User: The target is phosphoribosylpyrophosphate synthetase from a Bacteroidota bacterium, possibly just one domain of it.

Target sequence: MITQRSSVGFDTLYDAIEQAKREGYSIEFVINERGFLDPDSGKTYLPESITAMEVIRIDAPYSEPDAQSILYLLQTVDGRRGWVSDAYGPYSNETLAGHLSRIVENFNSES

Starting minibinder: DRIIIAFAGKGKLSKDDIREVIKTLRESGGKKVNILIFAKDANLFLVGNTLLIEYEDGKTEKMEFDKDYQKAIDFLEELLQ

Computed backbone of the complex, before any changes:
């Protein structure tokens, strides 16, 4: 299931990540070509192994309207929780977008 | 397959965003198109044969289409009215 959470109360991506960690989203997923890598365990979760996704938008300051960040909170088929953002760390937007598309497609096929 | 991903980074889901989706579908040339827009007040997903719009109040608009995007284009054009 895909949901979206308001950014109300989050002034920065850092604050949103810290709140996600308090909610149990402890894995810092790293994007690779196959999916979402948990660097601590070395396991890569394919997009089809994601069972829930929550999206948090972090608005850009007015002086930089194109500097938005998006935080994705992911739950895996084996019950793990982690996060990834597109404005945090070195990764390709196209690679992440491809993985997100597969997540959404998998959710749509279940309905 | 061709994958096209768009994030609406400027705010609420706008009519311009919807016009860009329509343009992308018209220019697809028969290739498959995936579009994801995460806006402040809505998500717009065009993936596989499903167009889904999820609003922040929980309302959804969902339609399924078959071989081409014409039905999805028609649906989106009605939203512009």
């Amino acid at each position: 299931m895909i949901t979206q959470r308001s950014s109300v109360g989050f002034d920065t991506l850092y604050d949103a990540i810290e709140q996600a960690k308090r909610e149990g989203y402890s894995i810092e997923f790293v994007i690779n070509e196959r999916g979402f890598l948990d660097p601590d365990s070395g396991k890569t979760y394919l997009p089809e192994s994601i069972t829930a996704m929550e999206v948090i938008r972090i608005d850009a300051p007015y002086s930089e309207p194109d500097a938005q960040s998006i935080l994705y909170l992911l739950q895996t088929v084996d019950g793990r929780r982690g996060w990834v953002s597109d404005a945090y760390g070195p990764y390709s937007n196209e690679t992440l977008a491809g993985h997100l598309s597969r997540i959404v497609e998998n959710f749509n096929s279940e309905s | 397959d061709r994958i096209i991903i768009a994030f609406a980074g400027k705010g609420k889901l706008s009519k311009d965003d919807i016009r860009e989706v329509i343009k992308t579908l018209r220019e697809s040339g028969g290739k498959k198109v995936n579009i994801l827009i995460f806006a402040k007040d809505a998500n717009l997903f065009l993936v596989g044969n499903t167009l889904l719009i999820e609003y922040e109040d929980g309302k959804t608009e969902k339609m399924e289409f078959d071989k081409d995007y014409q039905k999805a284009i028609d649906f989106l054009e009605e939203l512009l009215q």

All structures and outcomes here are computed rather than measured.

The first round makes F7L and F45Y in binder strands 1 and 3. The start has no reliable pose, so neither residue has known contacts. How does predicted binding compare?

Reply: It is comparable. The pose is still uncertain, leaving no contacts to interpret, and the start remains the parent sequence.

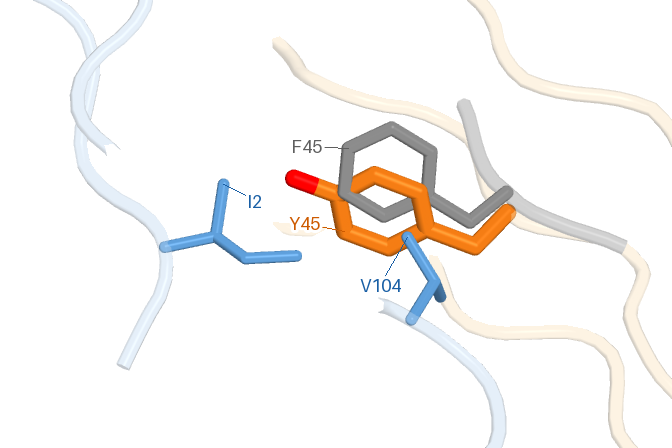
F45Y near target Ile2 and Val104, with the old side chain gray, the new one orange and target residues blue. Throughout, dashed lines are the polar contacts of just the one model drawn; the description keeps to bonds found in a majority of the models.

User: Would N34D in strand 2 and E56D in a loop, both still without known contacts, make predicted binding better or worse?

Reply: Better, and both are carried forward. Asp34 rests against the target's helical Ser101, while Asp56 finds no steady partner. Asp34 may help settle the pose, but the two effects can't be separated.

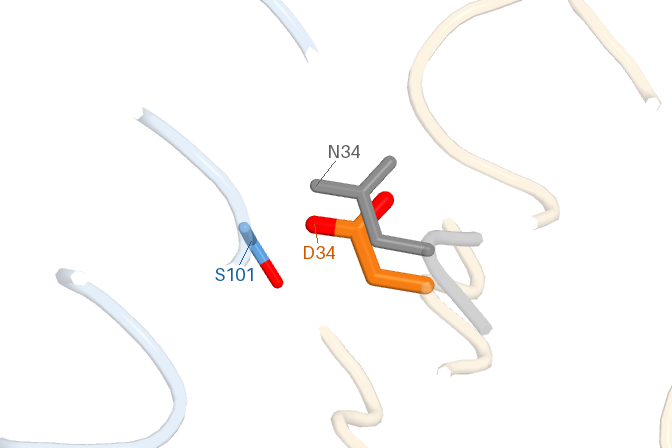
N34D beside target Ser101.

User: The backbone of binder loop residue Gly9 hydrogen-bonds to target Arg57. How does G9P change predicted affinity?

Reply: It probably raises it, so Pro9 joins the parent sequence. The backbone bond survives, although binder Lys40 stops packing against Arg57. Proline restricts the backbone and may hold the loop in a shape suited to that bond.

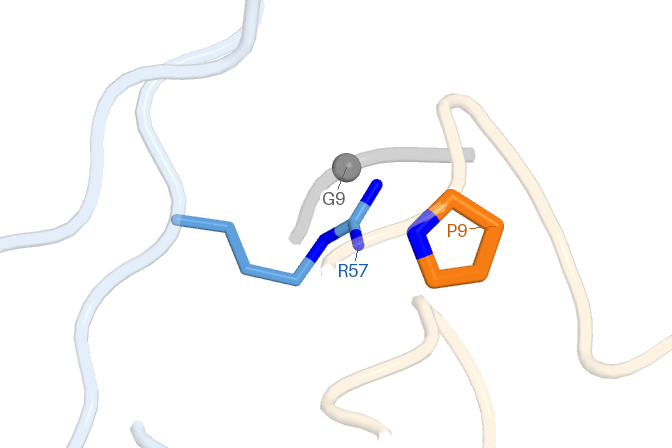
G9P near target Arg57, with the old binder laid onto the new pose.

User: Next come A8W and D34N. Binder Ala8 sits against target Ile70 and Tyr88, and Asp34 packs against and hydrogen-bonds to target Ser101. Improvement or regression?

Reply: A large predicted regression, so neither is kept. Trp8 lies against target Arg57 and Ile70, and Asn34 retains the hydrogen bond without the packing. Binder Ile4 and Ala6 lose contacts with target Gly98 and Ala97, respectively. The bulky ring may displace strand 1, though losing the charge at 34 could also matter.

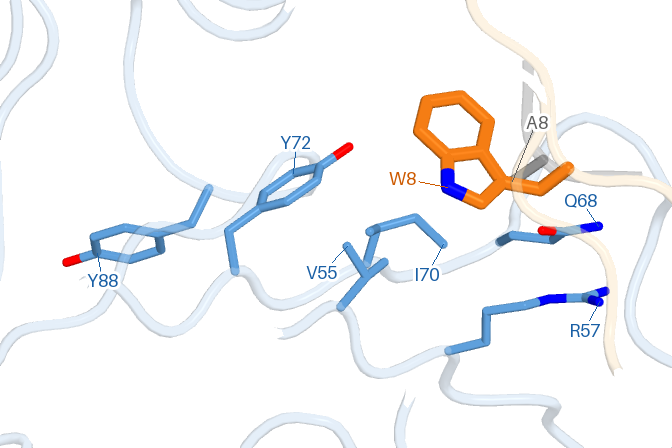
A8W among target Arg57, Ile70 and Tyr88.

User: Binder Phe7, in strand 1, only grazes target Tyr88. How does F7D alter the interaction?

Reply: The modelled interaction is greatly diminished, and Phe7 stays. Asp7 forms a salt bridge with target Arg57, but binder Ile4 and Ala6 come away from target Ala97. The new charge pair may pull the strand out of position, or the binder's fold may need a hydrophobic residue here.

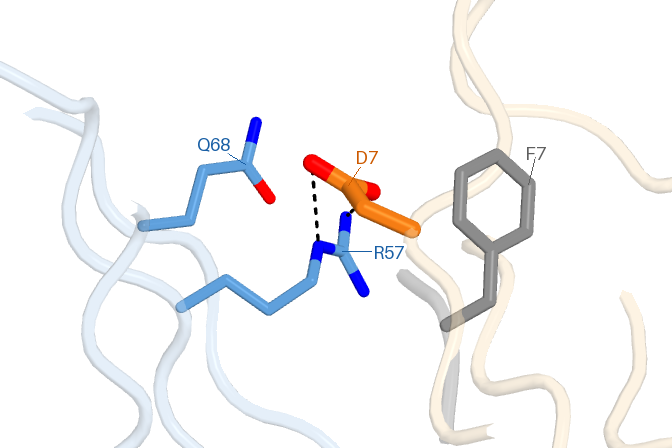
F7D near target Arg57 and Gln68, with the old binder laid onto the new pose.

User: In strand 2, binder Phe38 contacts target Val55, Ile70 and Tyr72, and its backbone bonds to Arg57. How does F38V compare with the parent sequence?

Reply: It is predicted to bind far worse and is dropped. No reliable pose remains. Valine is probably too short to fill the hydrophobic patch that the ring covers.

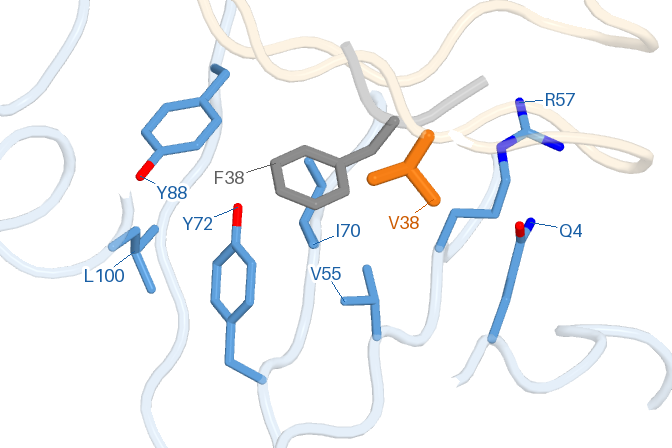
F38V facing target Val55, Ile70 and Tyr72.

User: Binder Ala6 touches target Tyr88 and Ala97, while Glu54, in strand 4, brushes target Ile2. Would A6K with E54F help or hurt?

Reply: The pair is predicted to help, and both are kept. Lys6 forms a salt bridge with target Asp86 while still touching Ala97, and Phe54 packs against Ile2. Binder Asn43 also gains a backbone bond to target Gln4, though some packing elsewhere is lost. Each new side chain suits its neighbor, so either could be responsible.

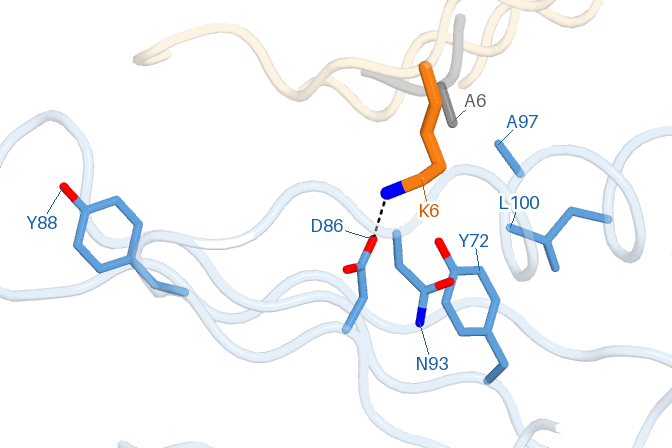
A6K near target Asp86, Tyr88 and Ala97.

User: Binder Ala8 now touches target Gln68 and bonds to it through the backbone, and Asp56 skims target Gln4. What do A8E and D56S do to predicted affinity?

Reply: They probably leave it unchanged, so the parent sequence stands. Glu8 reaches target Ile70 but sits near the like-charged Asp86, and Ser56 still only skims Gln4. Gains elsewhere, including a salt bridge from binder Lys10 to target Asp66, may offset the repulsion.

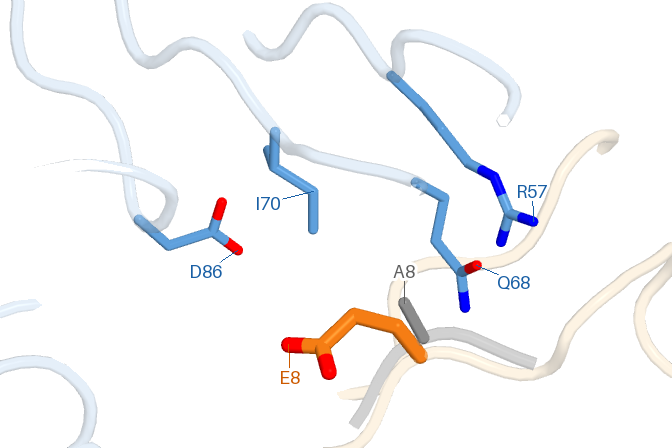
A8E near target Ile70 and Asp86.

User: Binder Asn43, in strand 3, hydrogen-bonds to target Gln4 through both backbone and side chain. Is N43S a step forward or back?

Reply: A predicted step forward, and Ser43 is carried on. Both bonds persist, while binder Lys6 and Phe38 reach target Leu100, and Asp56 meets target Ser6. The shorter polar side chain may let the surfaces settle closer together.

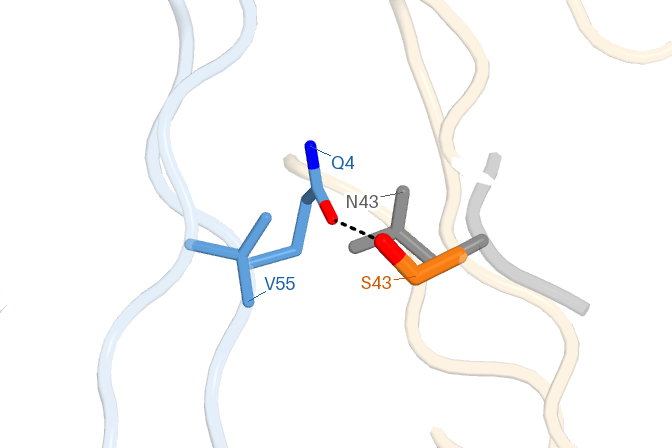
N43S near target Gln4 and Val55.

User: Binder Leu36, in strand 2, leans on target Leu100. How does L36I affect the interaction?

Reply: It is sharply diminished in the prediction, so Leu36 stays. Ile36 still touches Leu100, but binder Lys6 loses that contact and Asp56 leaves target Ser6. These shifts hardly explain so large a drop. Possibly isoleucine's branch near the backbone fits poorly against the target helix.

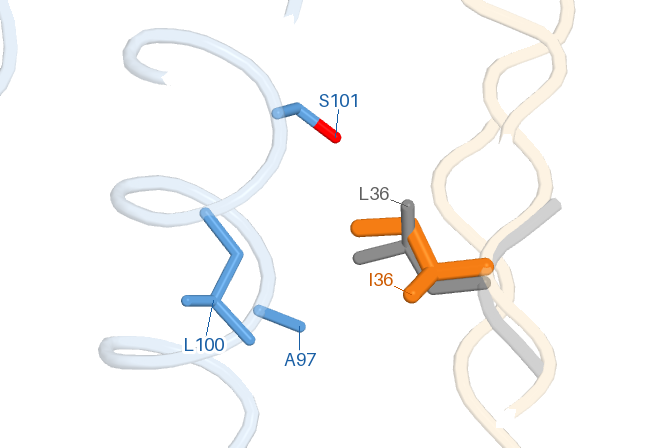
L36I beside target Ala97, Leu100 and Ser101.

User: Binder Glu64, in strand 5, has no steady partner on the target. How does binding compare after E64L?

Reply: It is predicted to be comparable, and the change is not kept. Leu64 makes no steady contact either, suggesting that this position lies outside the interface.

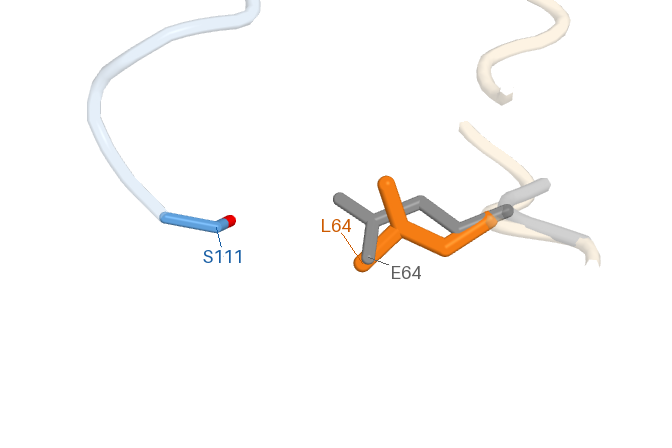
E64L near target Ser111.

User: Binder Ala8 currently rests on target Tyr88, and Leu52, in strand 4, grazes target Val104 and Asn108. Would A8I with L52S be better or worse?

Reply: Better, by the prediction, and both enter the parent sequence. Ile8 packs against target Ile70, Ser52 has no steady contact, and binder Lys6 leaves target Leu100. A medium-sized hydrophobic residue plausibly suits Ile70 without tryptophan's bulk or glutamate's charge, but position 8 is never changed alone.

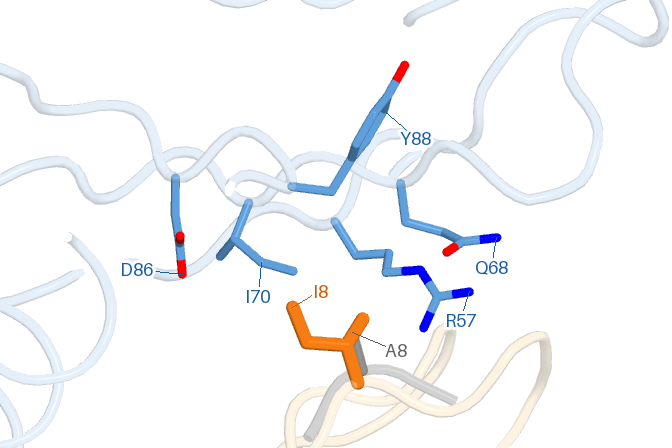
A8I near target Ile70 and Tyr88.

User: Binder Leu36 now contacts target Ala97, and Ser43 keeps its bonds to target Gln4. How do L36I and S43H together change predicted affinity?

Reply: They probably lower it greatly, and both are discarded. The model no longer finds a reliable pose. L36I is already costly alone, so histidine's share is unknown, though it could crowd Gln4.

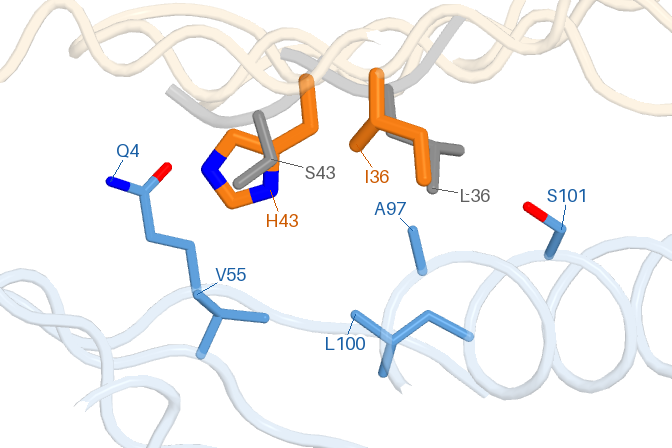
S43H and L36I with target Gln4, Ala97 and Leu100.

User: Binder Phe54 lies against target Ile2, and Asp56 against target Ser6. Is F54T with D56E an improvement or a regression?

Reply: A predicted regression, leaving the parent sequence in place. Thr54 touches target Thr3 instead of Ile2, Glu56 stays on Ser6, and binder Val47 loses its backbone bond to target Asn108. Losing the ring's hydrophobic contact is a plausible cause, though the longer acid may contribute.

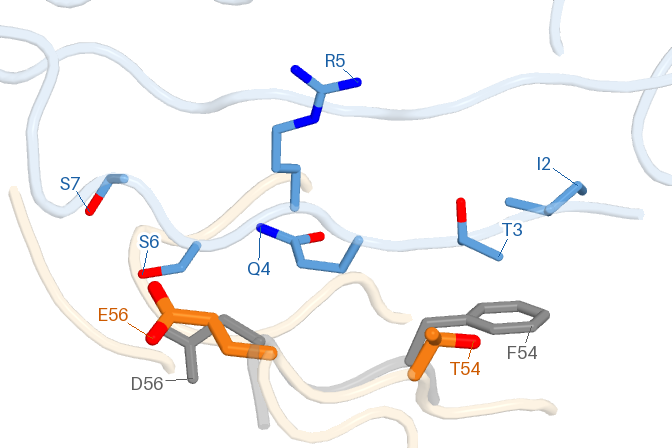
D56E and F54T along target Ile2, Thr3 and Ser6.

User: Binder Phe7 now has no steady target contact. How does F7I alter the interaction?

Reply: The computed interaction is essentially unaltered, and Phe7 is retained. Ile7 also finds no steady partner. Alongside the leucine and aspartate results, this suggests that the position tolerates hydrophobic swaps better than a negative charge.

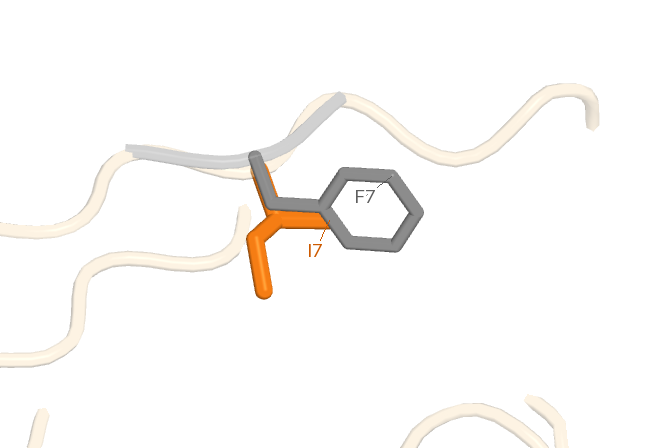
F7I, with no target residue close enough to be drawn.

User: Binder loop residue Ala39 brushes target Gln4 and Arg57, while Phe45, in strand 3, covers target Ile2 and Val104. How does binding compare after A39W and F45N?

Reply: It is predicted to be far worse, so neither is kept. Trp39 makes no steady contact, and Asn45 hydrogen-bonds to Gln4 in place of the hydrophobic packing. That looks like a poor trade, but tryptophan could also disturb the loop beside binder Phe38.

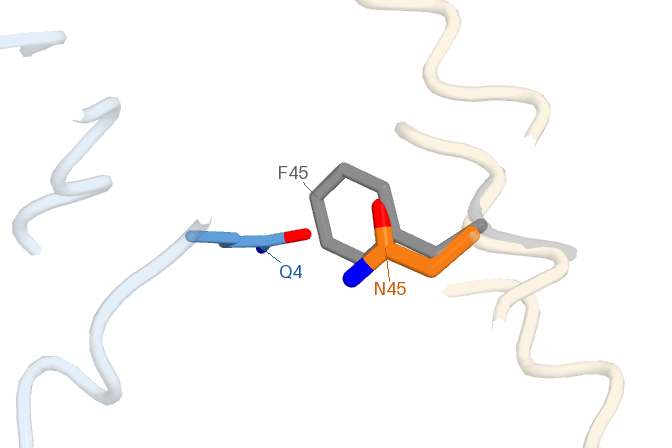
F45N near target Gln4, with the old binder laid onto the new pose.

User: In the binder's loops, Arg2 forms a salt bridge with target Glu105, and Lys31 has no steady contact. Would R2K with K31R help or hurt?

Reply: Neither, according to the prediction, so the parent sequence holds. Lys2 only grazes Glu105, Arg31 finds no partner, and binder Leu36 gains contact with target Leu100. The salt bridge appears dispensable here.

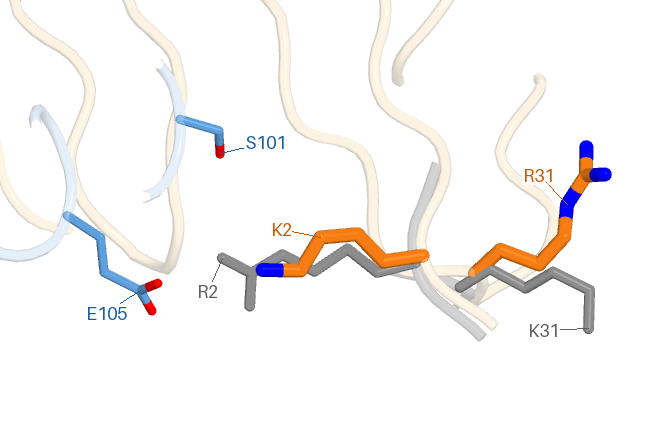
R2K and K31R, with target Ser101 and Glu105.

User: Which design is best overall, and what does this target want?

Reply: The best comes from the A8I and L52S round and also carries A6K, G9P, N34D, N43S, E54F and E56D. It has a confidently modelled interface and is predicted to bind far better than the start.

Final sequence: DRIIIKFIPKGKLSKDDIREVIKTLRESGGKKVDILIFAKDASLFLVGNTLSIFYDDGKTEKMEFDKDYQKAIDFLEELLQ

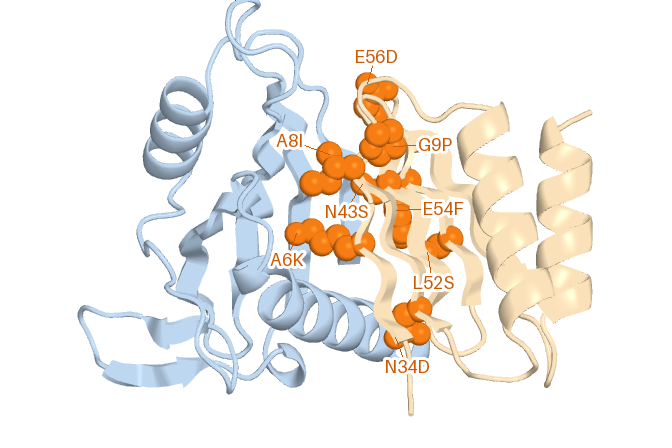
The final complex, with the target pale blue, the binder pale orange and side chains that differ from the start as orange spheres.

The predictions favor a hydrophobic center. The clearest evidence is for binder Phe38, whose ring covers target Val55, Ile70, Tyr72 and Leu100, and for Leu36 against the helix at target Ala97. Paired changes also support Phe45 on target Ile2 and Val104, Phe54 on Ile2, and Ile8 on Ile70.

Around that center, they favor a small hydrogen-bonding residue at binder position 43 for target Gln4, and proline at 9, whose backbone bonds to target Arg57. Binder Lys6 pairs with target Asp86, and Asp34 bonds to target Ser101, though neither is tested alone. Binder Lys10 and Lys40 add modelled salt bridges to target Asp66 and Asp59.

The predictions argue against shrinking binder Phe38, placing isoleucine at 36 or putting aspartate at 7. Less certainly, they disfavor tryptophan at 8 or 39 and small polar replacements for the rings at 45 and 54.